Student: Which surface of the target does the binder cover?

Tutor: An exposed strand near the N-terminus and the neighbouring helices of a plasmid stabilization protein from a Pseudonocardiales bacterium. All structures and binding outcomes here are computed, and none has been measured.

Student: The target is: MPEVRIERAASKDLKRIGPGPERNRIVAGLRRLAEDAPNLDIKTIAGAVPGWFRLRIGEYRICYYRARHDGPDGPTTIYAVERIVPCGAFDAAAVSLPGQR

The starting minibinder is: QELTQLSDNEFEFIFNDEDGKQYIFWFSVSNKNYTVEDLIEFFEKHPVNSPDDAISAALEFLDKFDDDDDDDDDDDDFEIYIKVIR

Co-folded model of the target and the binder:
Amino acid sequence: MPEVRIERAASKDLKRIGPGPERNRIVAGLRRLAEDAPNLDIKTIAGAVPGWFRLRIGEYRICYYRARHDGPDGPTTIYAVERIVPCGAFDAAAVSLPGQR
Amino acid sequence: QELTQLSDNEFEFIFNDEDGKQYIFWFSVSNKNYTVEDLIEFFEKHPVNSPDDAISAALEFLDKFDDDDDDDDDDDDFEIYIKVIR
């Protein structure tokens, strides 16, 4: 089963969005990602280092890195969520993701 | 659901959703503006029945206790991990 990690920067992004229906939808999207739910709107991030994806929730883009880790219980998928930004901020956030050149 | 302290700044609890799936909710907080008692008291008021509830409760806590009075980004160290365990 996958693990979803909401990293420090994404946690601050969620705080900046503030309470409301949009944050509630983002949070529900994170739950669905943790469940590997079908029909999620996921694409690779063009120009980013391989392994980065964005999940579209309404006006927001959840930028996460997908890692596979072989643990004692077998392979584990980790979704490391780094940024959660409105669509207008997506290009800037994408170039700032960790591990870019 | 019962909050377990793993270290000075790491906490977890296990909960079940309405479908019977079991989750572990782990989070790490920087202890600058609040205490373990603040955390316990807050989560007693926010029953958790889903991963959505767990994330929302943690964010509401952060909104309430670690607000703009402190402009330093390091004061908002908060990490959340969610894993399905059953």
């Amino acid at each position: 089963m996958p693990e979803v990690r909401i990293e420090r920067a994404a946690s601050k992004d969620l705080k900046r969005i503030g309470p409301g229906p949009e944050r509630n939808r983002i949070v529900a999207g994170l739950r669905r990602l943790a469940e590997d739910a079908p029909n999620l709107d996921i694409k690779t991030i063009a120009g980013a280092v391989p392994g980065w994806f964005r999940l579209r929730i309404g006006e927001y883009r959840i930028c996460y890195y997908r890692a596979r880790h072989d643990g004692p219980d077998g392979p584990t998928t980790i979704y490391a969520v780094e940024r959660i930004v409105p669509c207008g901020a997506f290009d800037a956030a994408a170039v700032s993701l960790p591990g870019q050149r | 659901q019962e909050l377990t302290q793993l270290s000075d700044n790491e906490f977890e609890f296990i909960f079940n959703d309405e479908d019977g799936k079991q989750y572990i909710f782990w989070f790490s907080v920087s202890n600058k503006n609040y205490t373990v008692e603040d955390l316990i008291e807050f989560f007693e008021k926010h029953p958790v029945n889903s991963p959505d509830d767990a994330i929302s409760a943690a964010l509401e806590f952060l909104d309430k206790f670690d607000d703009d009075d402190d402009d330093d980004d390091d004061d908002d160290d908060f990490e959340i991990y969610i894993k399905v365990i059953r």

Each variant alters the binder and is compared with the reference, the best design so far. Binder D77, in an acidic loop, packs against target R8 and forms a salt bridge with it. Does D77E improve binding?

Tutor: No, predicted binding is on a par, so D77 stays. Glutamate keeps the packing but loses the bridge, which suggests that this pairing is dispensable.

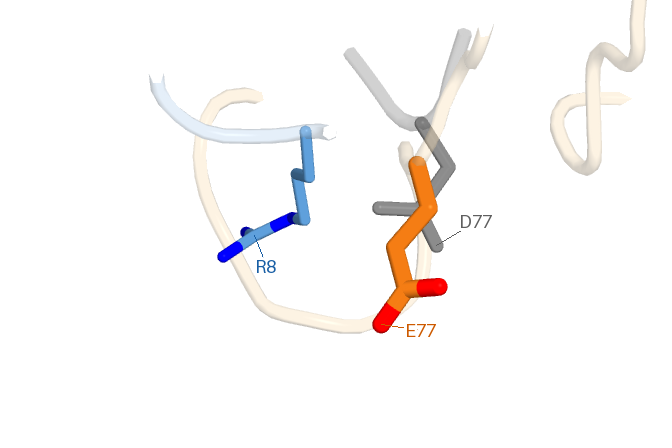
D77E beside target R8, with the old side chain gray, the new one orange and target residues blue. Only one of the repeated predictions is pictured each time, with dashes for its possible hydrogen bonds; only those that persist from model to model count as bonds in the text.

Student: Binder F78, on the fourth strand, makes a backbone hydrogen bond to target S11. Would F78M give a poorer binder?

Tutor: No, a better one in the prediction, and it becomes the reference. The bond persists, so the contacts don't explain the gain; flexible methionine may simply fit more easily.

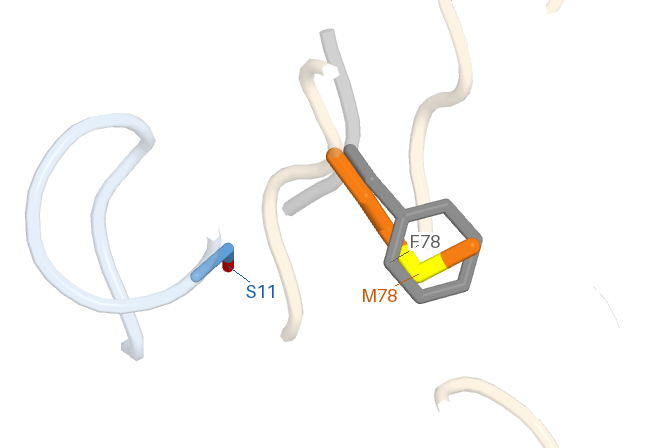
F78M beside target S11.

Student: Binder S56, in the second helix, grazes target V27. Characterise the effect of S56P.

Tutor: Unfavourable: modelled binding suffers. Proline still grazes V27, but binder I55, D63 and D77 lose contacts with target I6, R23 and K12, respectively. Lacking a backbone NH, proline probably distorts the helix.

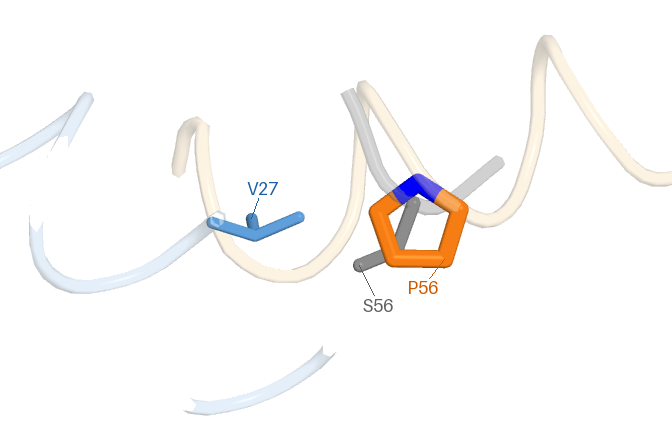
S56P beside target V27.

Student: Binder I80 packs against target I6 and pairs backbones with it, while binder K83 rests on target E3. True or false: I80D with K83R changes binding very little.

Tutor: False; predicted binding deteriorates sharply, with no reliable pose. Burying a charge against I6 is the likelier cause, though the two substitutions aren't separated.

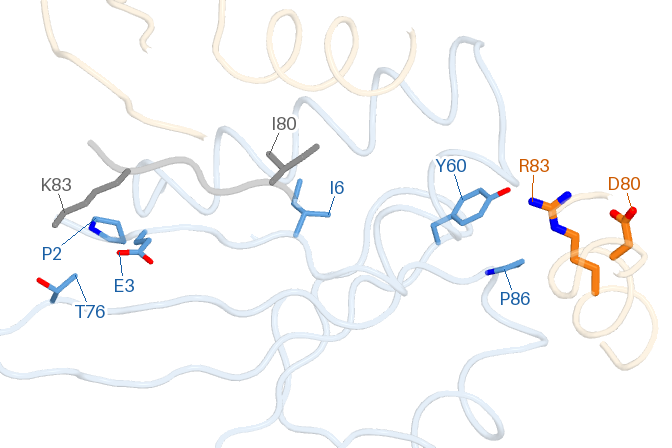
I80D and K83R overlaid on the reference pose, with target P2, E3, I6, Y60, T76 and P86.

Student: Binder M78 has that backbone bond to target S11. What is expected of M78Q?

Tutor: Likely severely impaired, and the complex cannot be placed with confidence. Glutamine is about methionine's size but polar, so this position seems to need a nonpolar side chain.

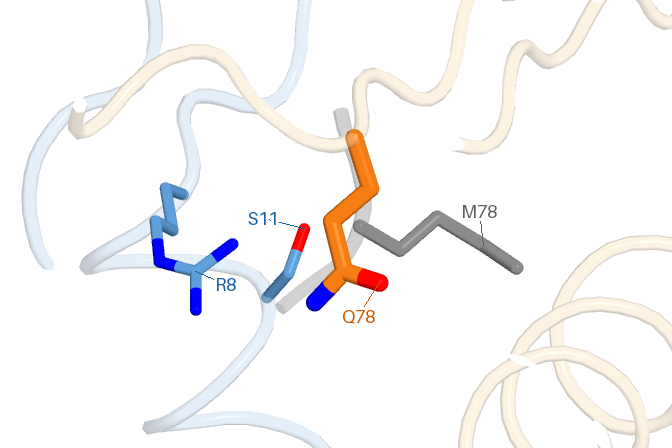
M78Q with target R8 and S11.

Student: Binder L59, in the second helix, lies against target L14 and R23. Does L59K improve binding?

Tutor: No, computed binding declines steeply and no dependable pose emerges. Lysine would put a charge against nonpolar L14, close to the positive R23.

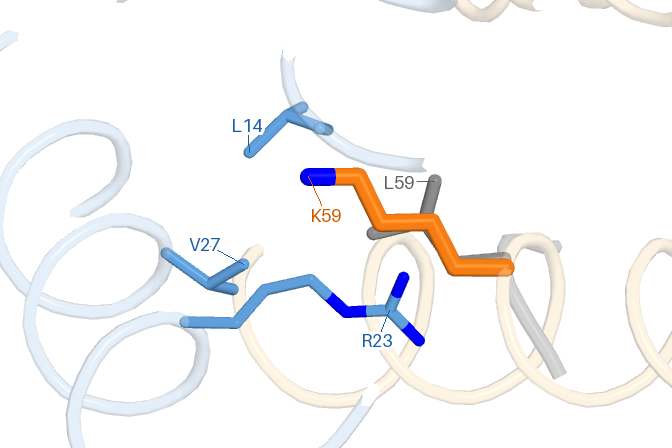
L59K overlaid on the reference pose, with target L14, R23 and V27.

Student: On the fourth strand, binder Y81 packs against target R5, and binder K83 against target E3. Would Y81G with K83P give a poorer binder?

Tutor: No, it is predicted to be about as good, and the reference stands. The pose shifts: the glycine only brushes target P2 and V4, and the proline target R31. Binder P51 and D52 leave R31, while binder D52 and S56 engage target R23. Those new contacts may offset the losses.

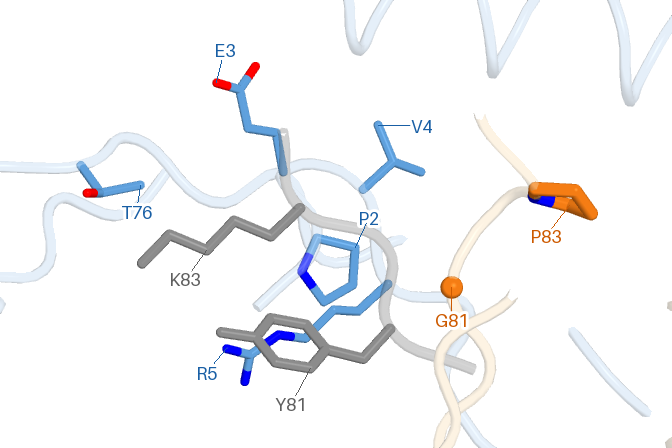
Y81G and K83P with target P2, E3, V4, R5 and T76.

Student: Back to binder L59, against target L14 and R23. How would you characterise L59E?

Tutor: Strongly unfavourable in the model, without a trustworthy pose. Glutamate could in principle pair with R23, yet both charges fare badly here. Leucine's hydrophobic packing is probably what matters.

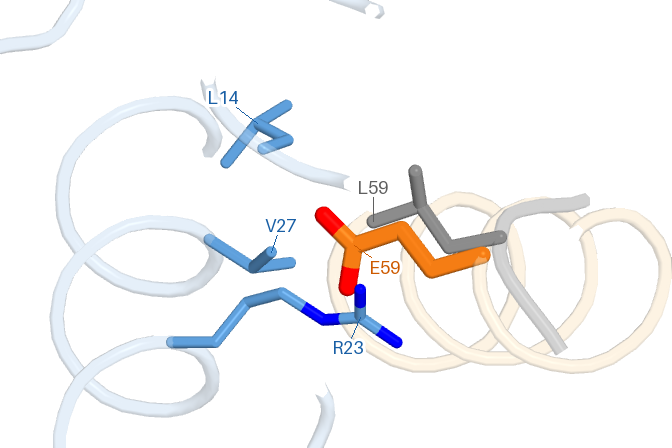
L59E overlaid on the reference pose, with target L14, R23 and V27.

Student: Binder L62, in the same helix, just reaches target K15. True or false: L62I changes binding very little.

Tutor: False; predicted binding deteriorates. Isoleucine also just reaches K15, but binder D76 loses its salt bridge to that lysine. Branching near the backbone may disturb the local fit in this design.

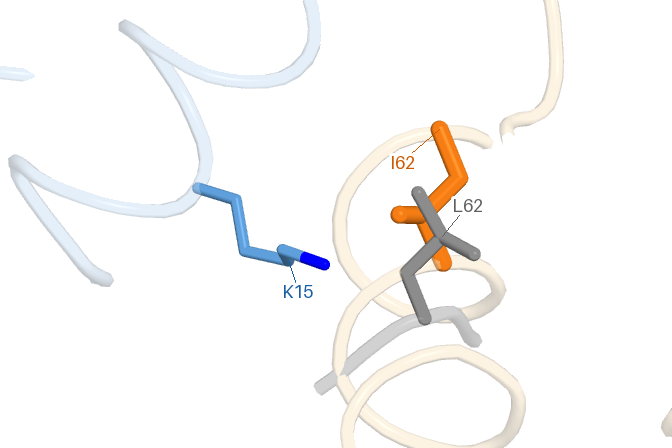
L62I beside target K15.

Student: Binder I80 has both backbone pairing and packing with target I6. What is the expected outcome of I80M?

Tutor: Likely improved, and it joins M78 in the reference. Both contacts remain, so the reason is uncertain. Methionine stays nonpolar and may mould itself better around I6.

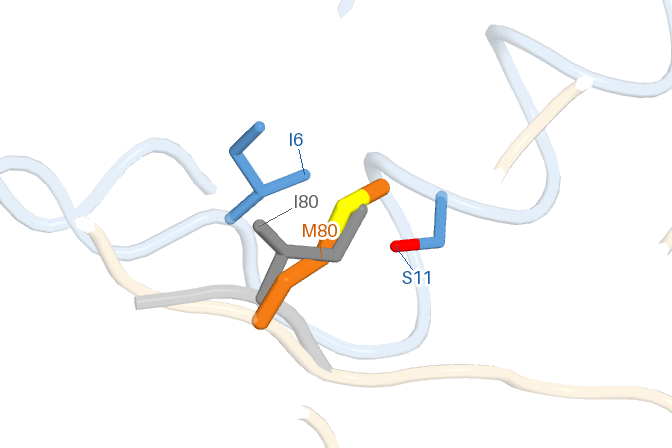
I80M with target I6 and S11.

Student: Binder S56 grazes target V27, and binder Y81 lies against target R5. Does S56N with Y81R improve binding?

Tutor: Yes, predicted binding improves greatly, and both are carried forward. N56 lightly touches target N24 and V27. R81 packs against target E3 and R5, despite sharing R5's charge, and binder I82 gains packing on target V4. The strands may fit together more closely, but neither substitution can be credited alone.

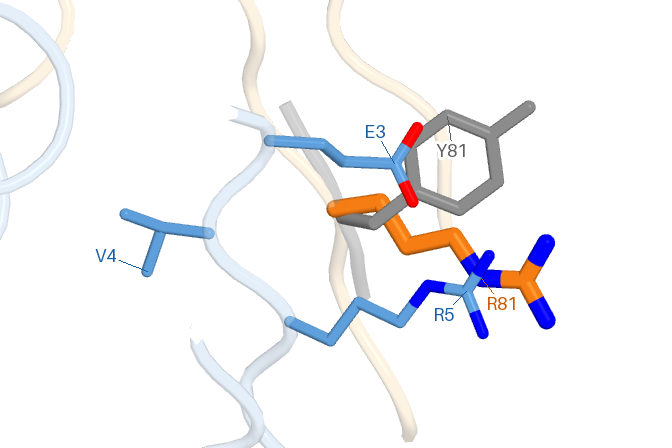
Y81R with target E3, V4 and R5.

Student: Binder I82 pairs backbones with target V4 and packs against it. Would I82L give a poorer binder?

Tutor: No, modelled binding is about as good, so I82 stays. Leucine keeps the backbone pairing and packs on target A34 instead, apparently a fair exchange. The bridge from binder D76 to target K15 also disappears, so losing it need not be costly.

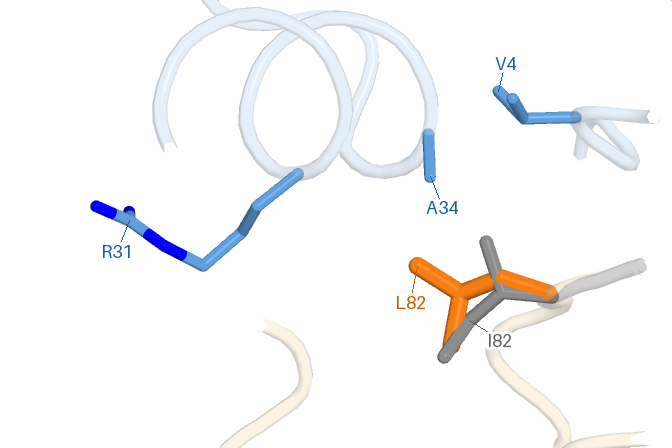
I82L with target V4, R31 and A34.

Student: Binder D52, in the second helix, packs on target V27 and R31 and forms a salt bridge with R31. Binder M78 bonds to target S11. Characterise D52E with M78F.

Tutor: Unfavourable: computed binding suffers. Both keep their contacts, with E52 adding target A28 and F78 adding packing on S11. However, binder D77 loses its bridge to target K12, and binder I82 its packing on target V4. Undoing the earlier methionine gain may contribute, but so may the glutamate.

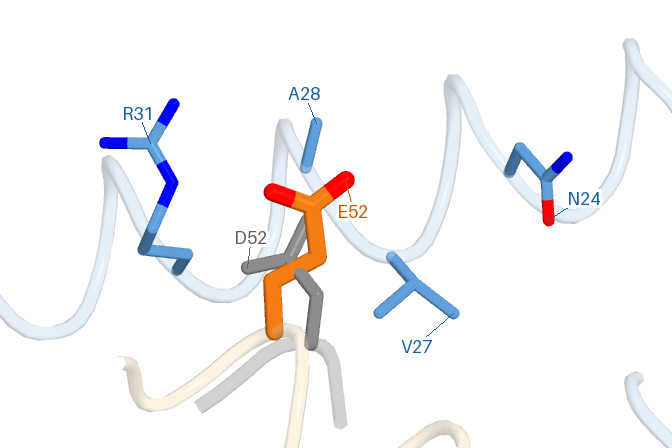
D52E with target N24, V27, A28 and R31.

Student: Binder D52 again contacts target V27 and R31, and binder R81 contacts target E3 and R5. True or false: D52E with R81F changes binding very little.

Tutor: False; binding is predicted to deteriorate. E52 again adds target A28, and F81 keeps the packing without the like charge. Yet binder E79 and I82 stop packing on target E7 and V4. D52E is common to both weaker pairs, which casts suspicion on it without isolating it.

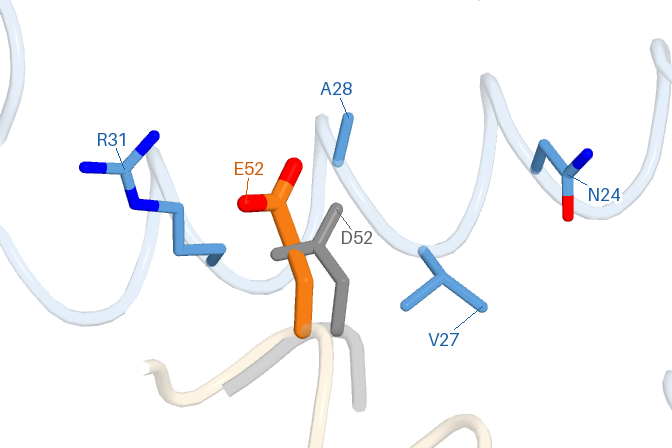
D52E with target N24, V27, A28 and R31.

Student: Binder D66, in the acidic loop, forms a salt bridge with target K15. What is expected of D66M?

Tutor: Likely comparable to the reference, which is retained. A backbone hydrogen bond to K15 replaces the bridge, and binder I82 loses its packing on target V4. Other aspartates in the loop may make this charge redundant.

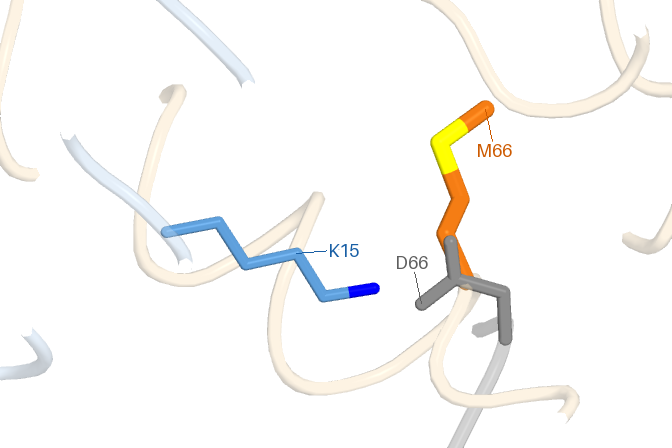
D66M beside target K15.

Student: Binder L62 still only skims target K15. Does L62I improve binding in the present reference?

Tutor: No, predicted binding is on a par, so L62 stays. Isoleucine now packs against K15. The same substitution was harmful earlier, so its effect appears to depend on the surrounding design.

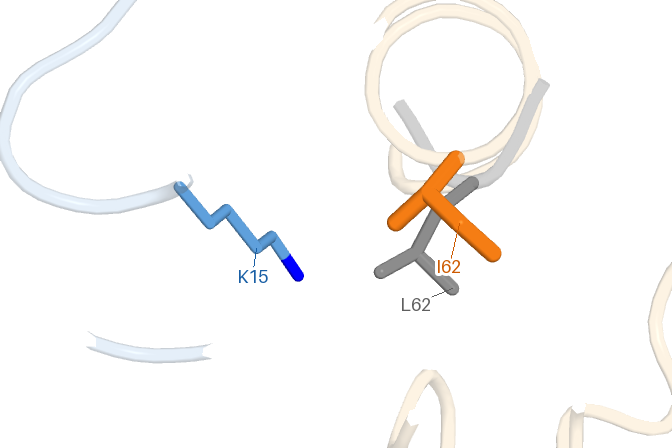
L62I beside target K15.

Student: Which design comes out best overall?

Tutor: The one carrying S56N, F78M, I80M and Y81R. It has a confidently modelled interface and is predicted to bind far better than the start: QELTQLSDNEFEFIFNDEDGKQYIFWFSVSNKNYTVEDLIEFFEKHPVNSPDDAINAALEFLDKFDDDDDDDDDDDDMEMRIKVIR

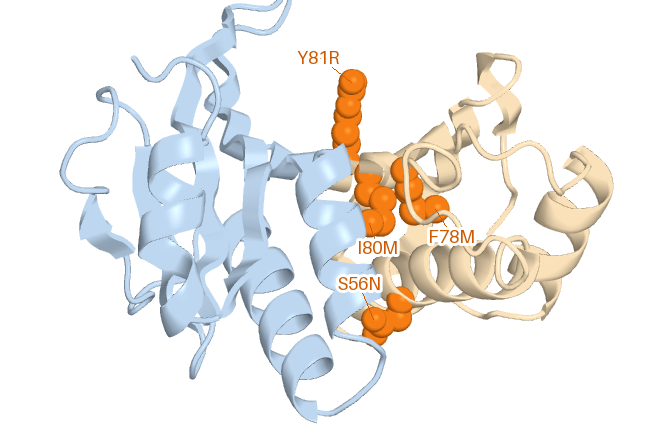
The final complex, with the target pale blue, the binder pale orange and side chains that differ from the start as orange spheres.

Student: What does this target want from a binder?

Tutor: The predictions favour a strand that pairs with target V4 and I6 through binder positions 82 and 80, beside a helix placing I55 on target I6 and V27, and L59 on target L14 and R23. They favour methionine at binder 78 and 80, isoleucine or leucine at 82, and N56 together with R81.

Around that core, binder aspartates meet target K12, K15 and R31, although single salt bridges from the loop look expendable. The predictions argue against either charge at binder 59, glutamine at 78 and proline at 56. They also caution against aspartate at 80 and glutamate at 52, though each appears only alongside another substitution.